The target is a tail protein from Pseudomonadota.

Target sequence: MTRTKANLAASTAIATAATPEVRTVTLDAPFTRGETKIETVLVRKPKSGSLRGLSLSGLLNLEYGALETLLPRITDPMLSKQDIANLDPADLTQLGSEVMDFLLPKGAKQDLSQRT

Starting minibinder sequence: SVQLPPGMTPEEQIEAKEDAIDAKQAENKALRRLLEILFLLLKYYQAQGDGADTLEVIAAVKRNIARTQAQIRKNKREIAEIERELAQ

Nothing here is measured in the lab: the structures and the effects on binding are all computational predictions.

## Variant 1: position 69

We begin by changing the binder's glutamine 69 to lysine. This glutamine sits on helix 2 and has no lasting contact with the target. Affinity is expected to stay about the same, so the starting design remains the running best. The lysine finds no partner either, which probably explains why the added charge matters so little.

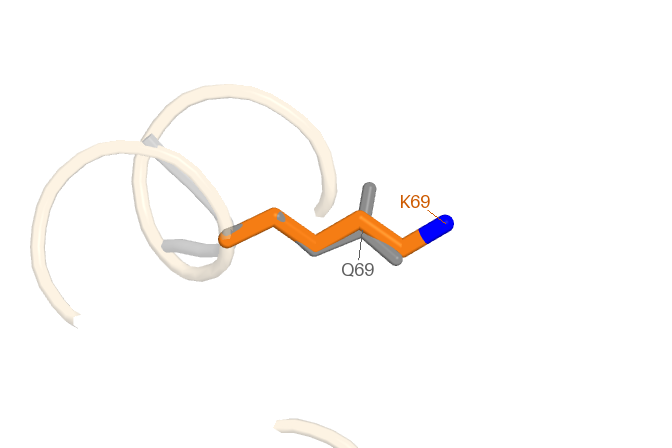
Glutamine 69 to lysine, with the old side chain gray and the new one orange; target residues, blue in close-ups, are too distant to appear here. Only one of the repeated predictions is pictured each time, with dashes for its possible hydrogen bonds; some don't hold up in repeat predictions, and the text doesn't count them.

## Variant 2: position 57

Staying on helix 2, we take valine 57 to phenylalanine. The valine rests against the target's Leu56 and Leu60. This substitution is expected to enhance affinity greatly, and the variant becomes the running best.

Phe57 keeps both leucines and also reaches the target's Ser57, while the binder's Leu41 and Tyr45 now meet target Leu60. The larger ring likely fills out the packing around this hydrophobic patch.

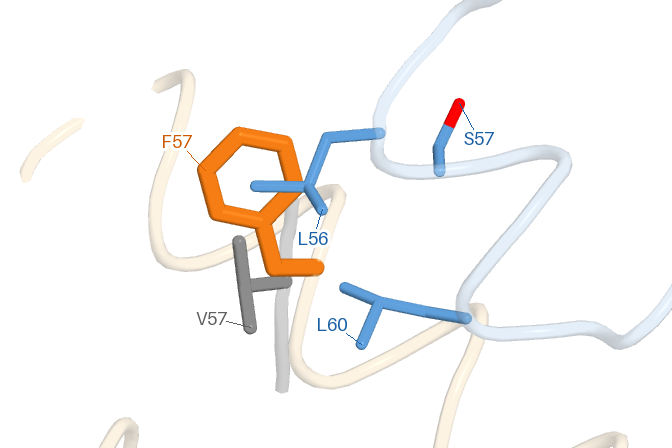
Valine 57 to phenylalanine, beside the target's Leu56, Ser57 and Leu60.

## Variant 3: position 30

Over on helix 1, we change alanine 30 to tyrosine. The alanine lies against the target's Ala90 and Thr93. Expected affinity falls sharply, so we keep alanine. The variant cannot be placed on the target with confidence, leaving no new contacts to read. Presumably the ring is too large for a space that suits a methyl group.

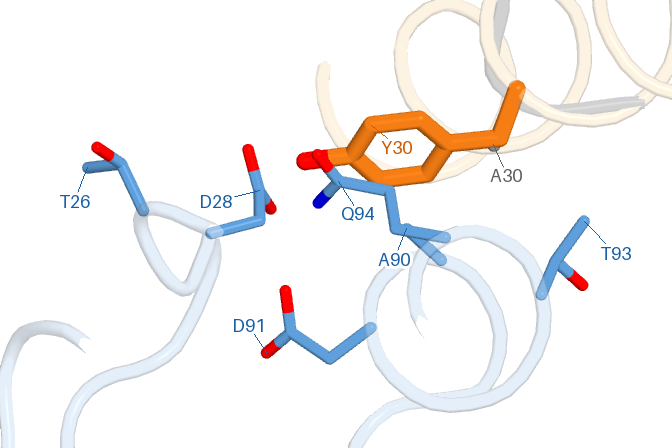
Alanine 30 to tyrosine, overlaid on the earlier design's pose, with target residues including Ala90, Thr93 and Gln94.

## Variant 4: position 62

Next comes lysine 62 to arginine, on helix 2, where the lysine has no consistent partner on the target. We expect essentially no change in affinity, and the running best stands. Arginine also stays out of the interface and carries the same charge, so the target probably sees little difference.

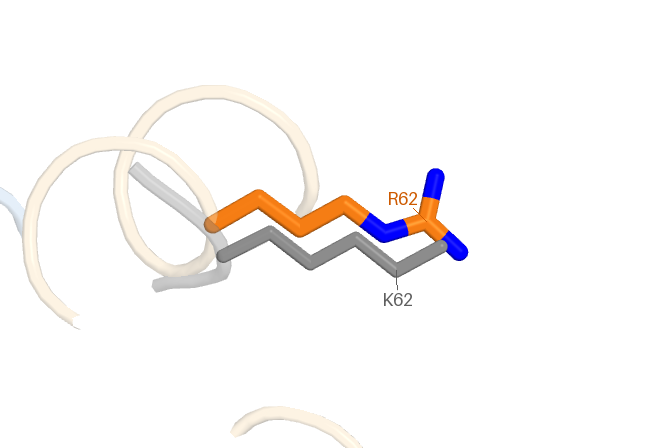
Lysine 62 to arginine, with no target residue near enough to draw.

## Variant 5: position 31

Now consider leucine 31 to valine, at a helix 1 position touching the target's Thr93. The substitution is expected to reduce affinity a great deal, and we leave it behind. Valine still touches Thr93, so the contacts do not explain the loss. Its shorter reach or lower helix propensity may play a part.

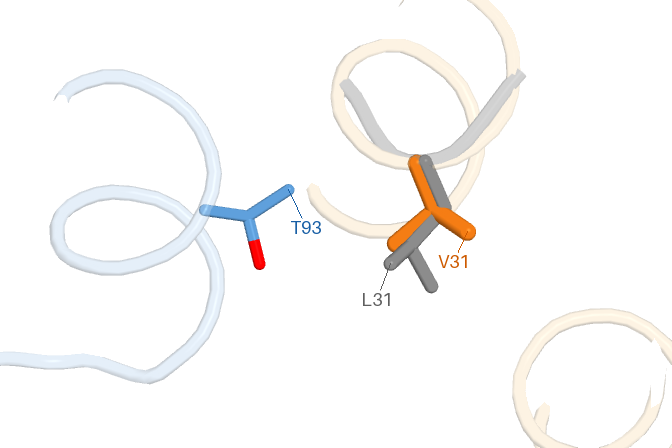
Leucine 31 to valine near the target's Thr93, with the old binder superimposed on the new pose.

## Variant 6: position 67

On helix 2, we change arginine 67 to methionine. The arginine hydrogen-bonds to both the backbone and the side chain of the target's Asn61. A large reduction in affinity is expected, so arginine stays.

Methionine makes no lasting contact. The binder's Asn64 picks up target Leu62, but its Phe57 loses target Ser57. The likely cost is the hydrogen bonding, since a methionine side chain has no donor to offer.

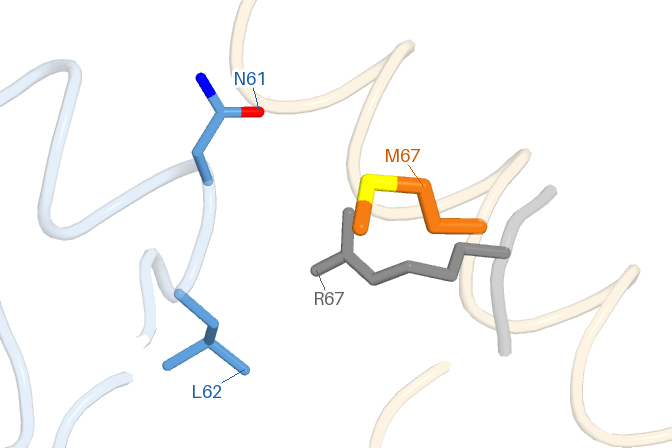
Arginine 67 to methionine, with the target's Asn61 and Leu62.

## Variant 7: position 27

Here we take glutamate 27 to leucine. This helix 1 glutamate leans on the target's Pro89 and Ala90. Expected affinity holds roughly level, and the substitution is not carried forward.

Leucine touches the same residues, although the binder's Leu40 loses contact with target Leu112. The position seems to use the carbon portion of its side chain, with little need for charge.

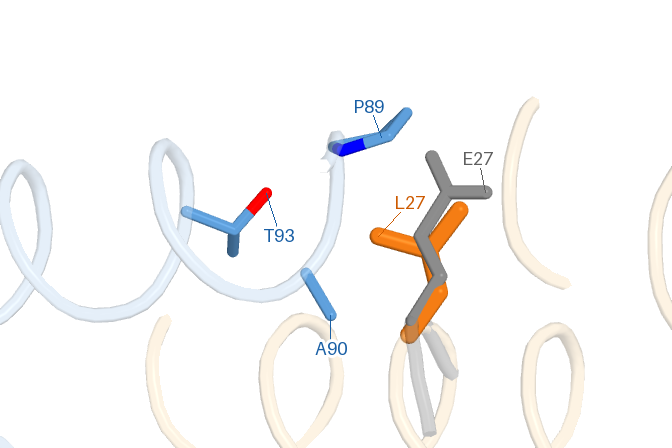
Glutamate 27 to leucine, alongside the target's Pro89, Ala90 and Thr93.

## Variant 8: position 41

Further along helix 1, we change leucine 41 to threonine. The leucine contacts the target's Leu60 and Leu104. This variant is expected to enhance affinity, and it becomes the running best, carrying both Phe57 and Thr41.

Threonine trades those leucines for the target's Met100. The binder's Leu38 also gains Met100, and its Tyr44 reaches target Leu104. A smaller side chain may let the helix settle differently, so the benefit could come partly through its neighbours.

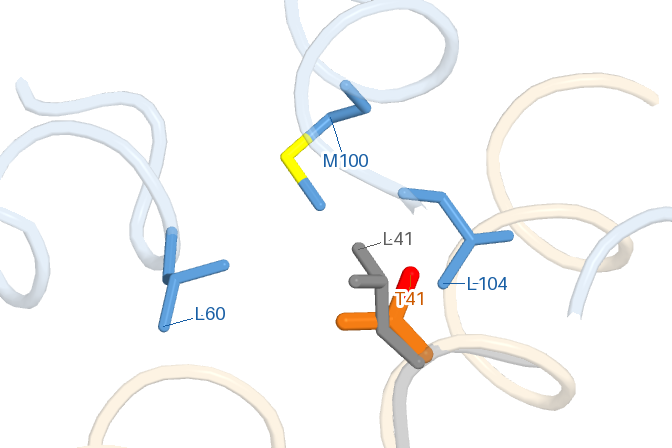
Leucine 41 to threonine among the target's Leu60, Met100 and Leu104, with the old binder superimposed on the new pose.

## Variant 9: position 60

What about alanine 60 to glycine? The alanine, on helix 2, sits against the target's Ser57. We expect this to reduce affinity markedly, and we retain alanine.

Glycine only grazes target Asn61. The binder's Asn64 gains a hydrogen bond to that residue, but its Leu34 and Thr41 lose target Met100, and its Tyr44 loses target Leu104. Removing the methyl group may loosen the helix and shift how the whole binder sits.

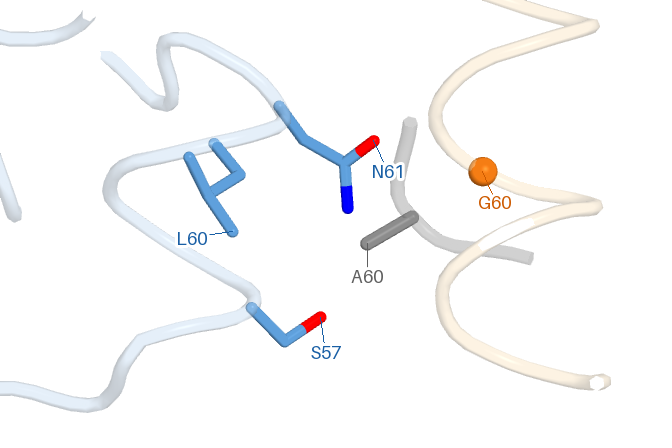
Alanine 60 to glycine, with the target's Ser57, Leu60 and Asn61.

## Variant 10: position 26

We turn to alanine 26 to arginine, on helix 1, where the alanine just brushes the target's Asp28 and Ala90. Affinity is expected to be much as before, so the running best is unchanged.

Arginine lies against target Asp28 and forms a salt bridge with target Asp88. Meanwhile, binder Ala30 gains target Ala90, and binder Tyr44 loses target Leu104. These shifts may cancel, and a salt bridge at the rim of an interface often adds little because water competes for both charges.

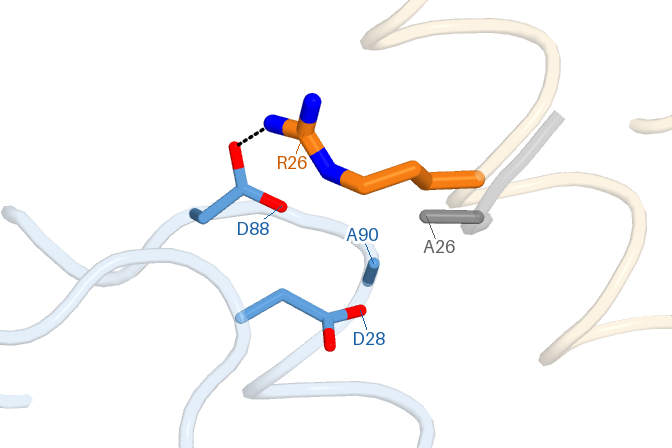
Alanine 26 to arginine, near the target's Asp28, Asp88 and Ala90.

## Variant 11: position 30

Now we change alanine 30 to methionine. In the running best, this helix 1 alanine touches the target's Thr93. The substitution is expected to reduce affinity severely and is set aside. As with tyrosine, no reliable bound arrangement emerges, which suggests that even a flexible side chain of this size has too little room.

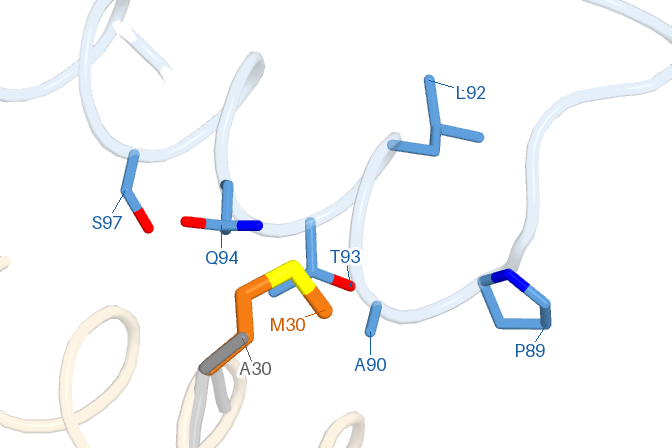
Alanine 30 to methionine, overlaid on the earlier design's pose, with target residues including Ala90, Thr93, Gln94 and Ser97.

## Variant 12: position 33

One turn along, we take arginine 33 to asparagine. The arginine forms a salt bridge with the target's Glu98, while also lying near the like charge of target Arg23. Expected affinity drops steeply, so we keep arginine.

Asparagine has no stable contact with the target, though binder Ala60 gains target Leu60. The salt bridge apparently outweighs any repulsion, and a short, neutral amide cannot replace it.

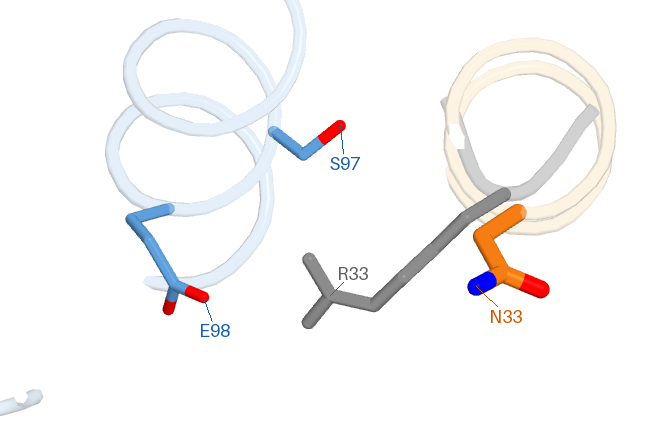
Arginine 33 to asparagine, with the target's Ser97 and Glu98.

## Variant 13: position 57

Back on helix 2, we change phenylalanine 57 to isoleucine. The ring spans the target's Leu56, Ser57 and Leu60. This is expected to reduce affinity, and phenylalanine stays.

Of those partners, isoleucine keeps only Leu56, although binder Thr41 now touches target Leu60. Taken with the original valine, this suggests that a branched aliphatic side chain covers the patch less well than the ring does.

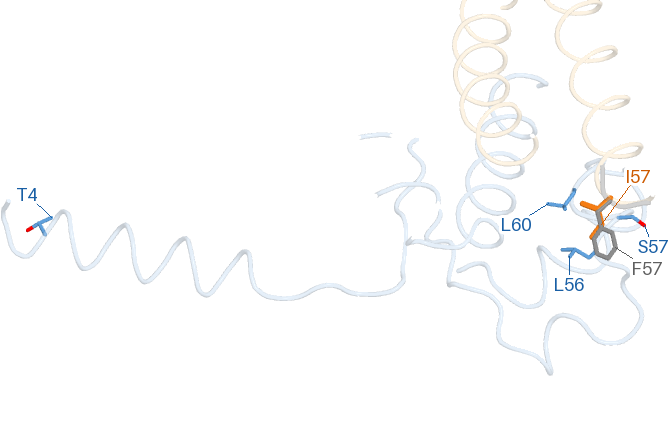
Phenylalanine 57 to isoleucine, beside the target's Thr4, Leu56, Ser57 and Leu60.

## Variant 14: position 64

Also on helix 2, consider asparagine 64 to glutamate. The asparagine hydrogen-bonds to the backbone of target Leu60 and nestles against target Asn61, to which its own backbone also hydrogen-bonds. We expect a major reduction in affinity, and the running best stands.

The modelled placement is too uncertain to show new contacts. A plausible reason for the loss is that an amide can donate a hydrogen bond to a backbone carbonyl, whereas a carboxylate cannot and is costly to bury.

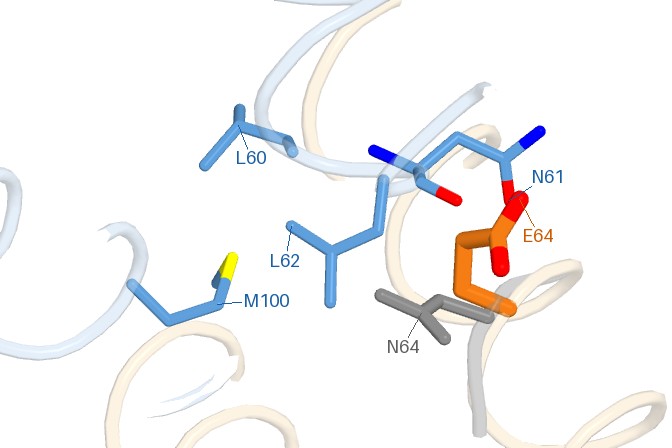
Asparagine 64 to glutamate, overlaid on the earlier design's pose, with the target's Leu60, Asn61, Leu62 and Met100.

## Variant 15: position 30

On helix 1, we take alanine 30 to glycine, removing the methyl group that meets the target's Thr93. Affinity is expected to be greatly reduced, so alanine remains.

Glycine makes only glancing contact with target Thr93 and Ser97. Binder Leu34 loses Thr93, while binder Lys43 gains target Leu112. Together with tyrosine and methionine, this points to a narrow size preference: alanine seems to fill the space without crowding it, and it supports a helix better than glycine does.

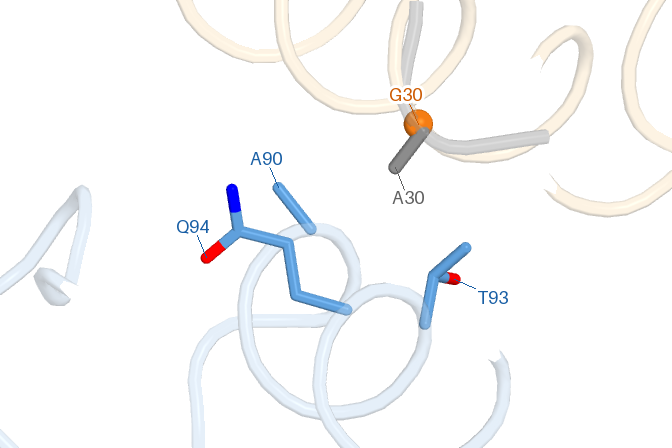
Alanine 30 to glycine, near the target's Ala90, Thr93 and Gln94.

## Variant 16: position 37

Here we change isoleucine 37 to glutamate. This helix 1 isoleucine lies across the target's Ser97, Met100 and Asp101. The substitution is expected to reduce affinity strongly, and we do not keep it.

Glutamate forms a salt bridge with target Lys109, but brings its negative charge close to Asp101. Binder Arg33 loses its salt bridge to target Glu98, while binder Lys43 gains target Leu112. Repulsion and the lost interactions probably outweigh the new ones.

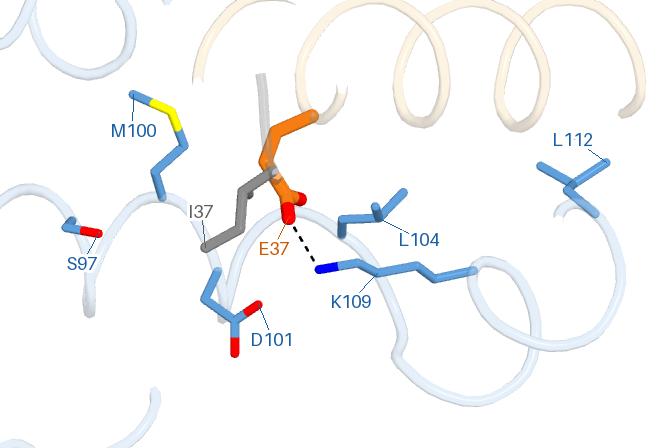
Isoleucine 37 to glutamate, with target residues including Ser97, Met100, Asp101 and Lys109.

## The overall best

The best design of the series carries valine 57 to phenylalanine and leucine 41 to threonine. Together they are expected to enhance affinity greatly over the start, and the interface is predicted with confidence.

Final sequence: SVQLPPGMTPEEQIEAKEDAIDAKQAENKALRRLLEILFLTLKYYQAQGDGADTLEFIAAVKRNIARTQAQIRKNKREIAEIERELAQ

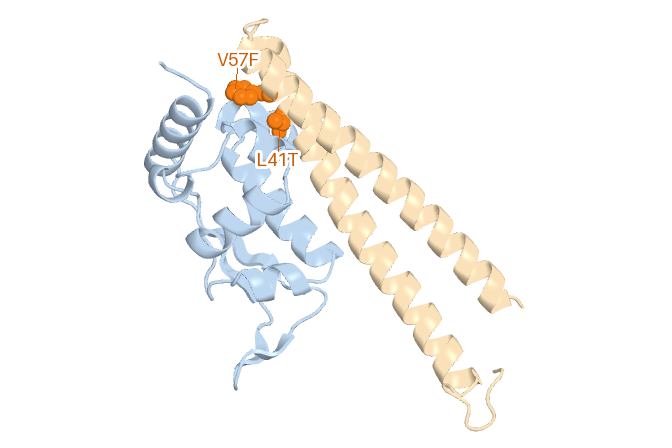
The whole final complex, with the target pale blue, the binder pale orange, and the changed side chains, Thr41 and Phe57, as orange spheres.

So what does this target want? On the binder's helix 2, the predictions favor an aromatic ring at 57, over valine or isoleucine, to cover the target's Leu56, Ser57 and Leu60. Beside it, they favor alanine at 60 and the hydrogen-bond donors Asn64 and Arg67, which engage the target's backbone at Leu60 and Asn61.

On helix 1, they favor alanine at 30 and leucine at 31 against target Thr93, arginine at 33 to pair with target Glu98, and hydrophobic isoleucine at 37 against target Met100. At 41, threonine is preferred to leucine, perhaps because it lets the binder's Leu38 and Tyr44 pack more closely.

The substitutions tried at binder positions 26, 27, 62 and 69 make little predicted difference, even when one adds a salt bridge. What the predictions advise against is bulk at 30, glycine at 30 or 60, valine at 31, negative charge at 37 or 64, and giving up the polar interactions of the arginines at 33 and 67.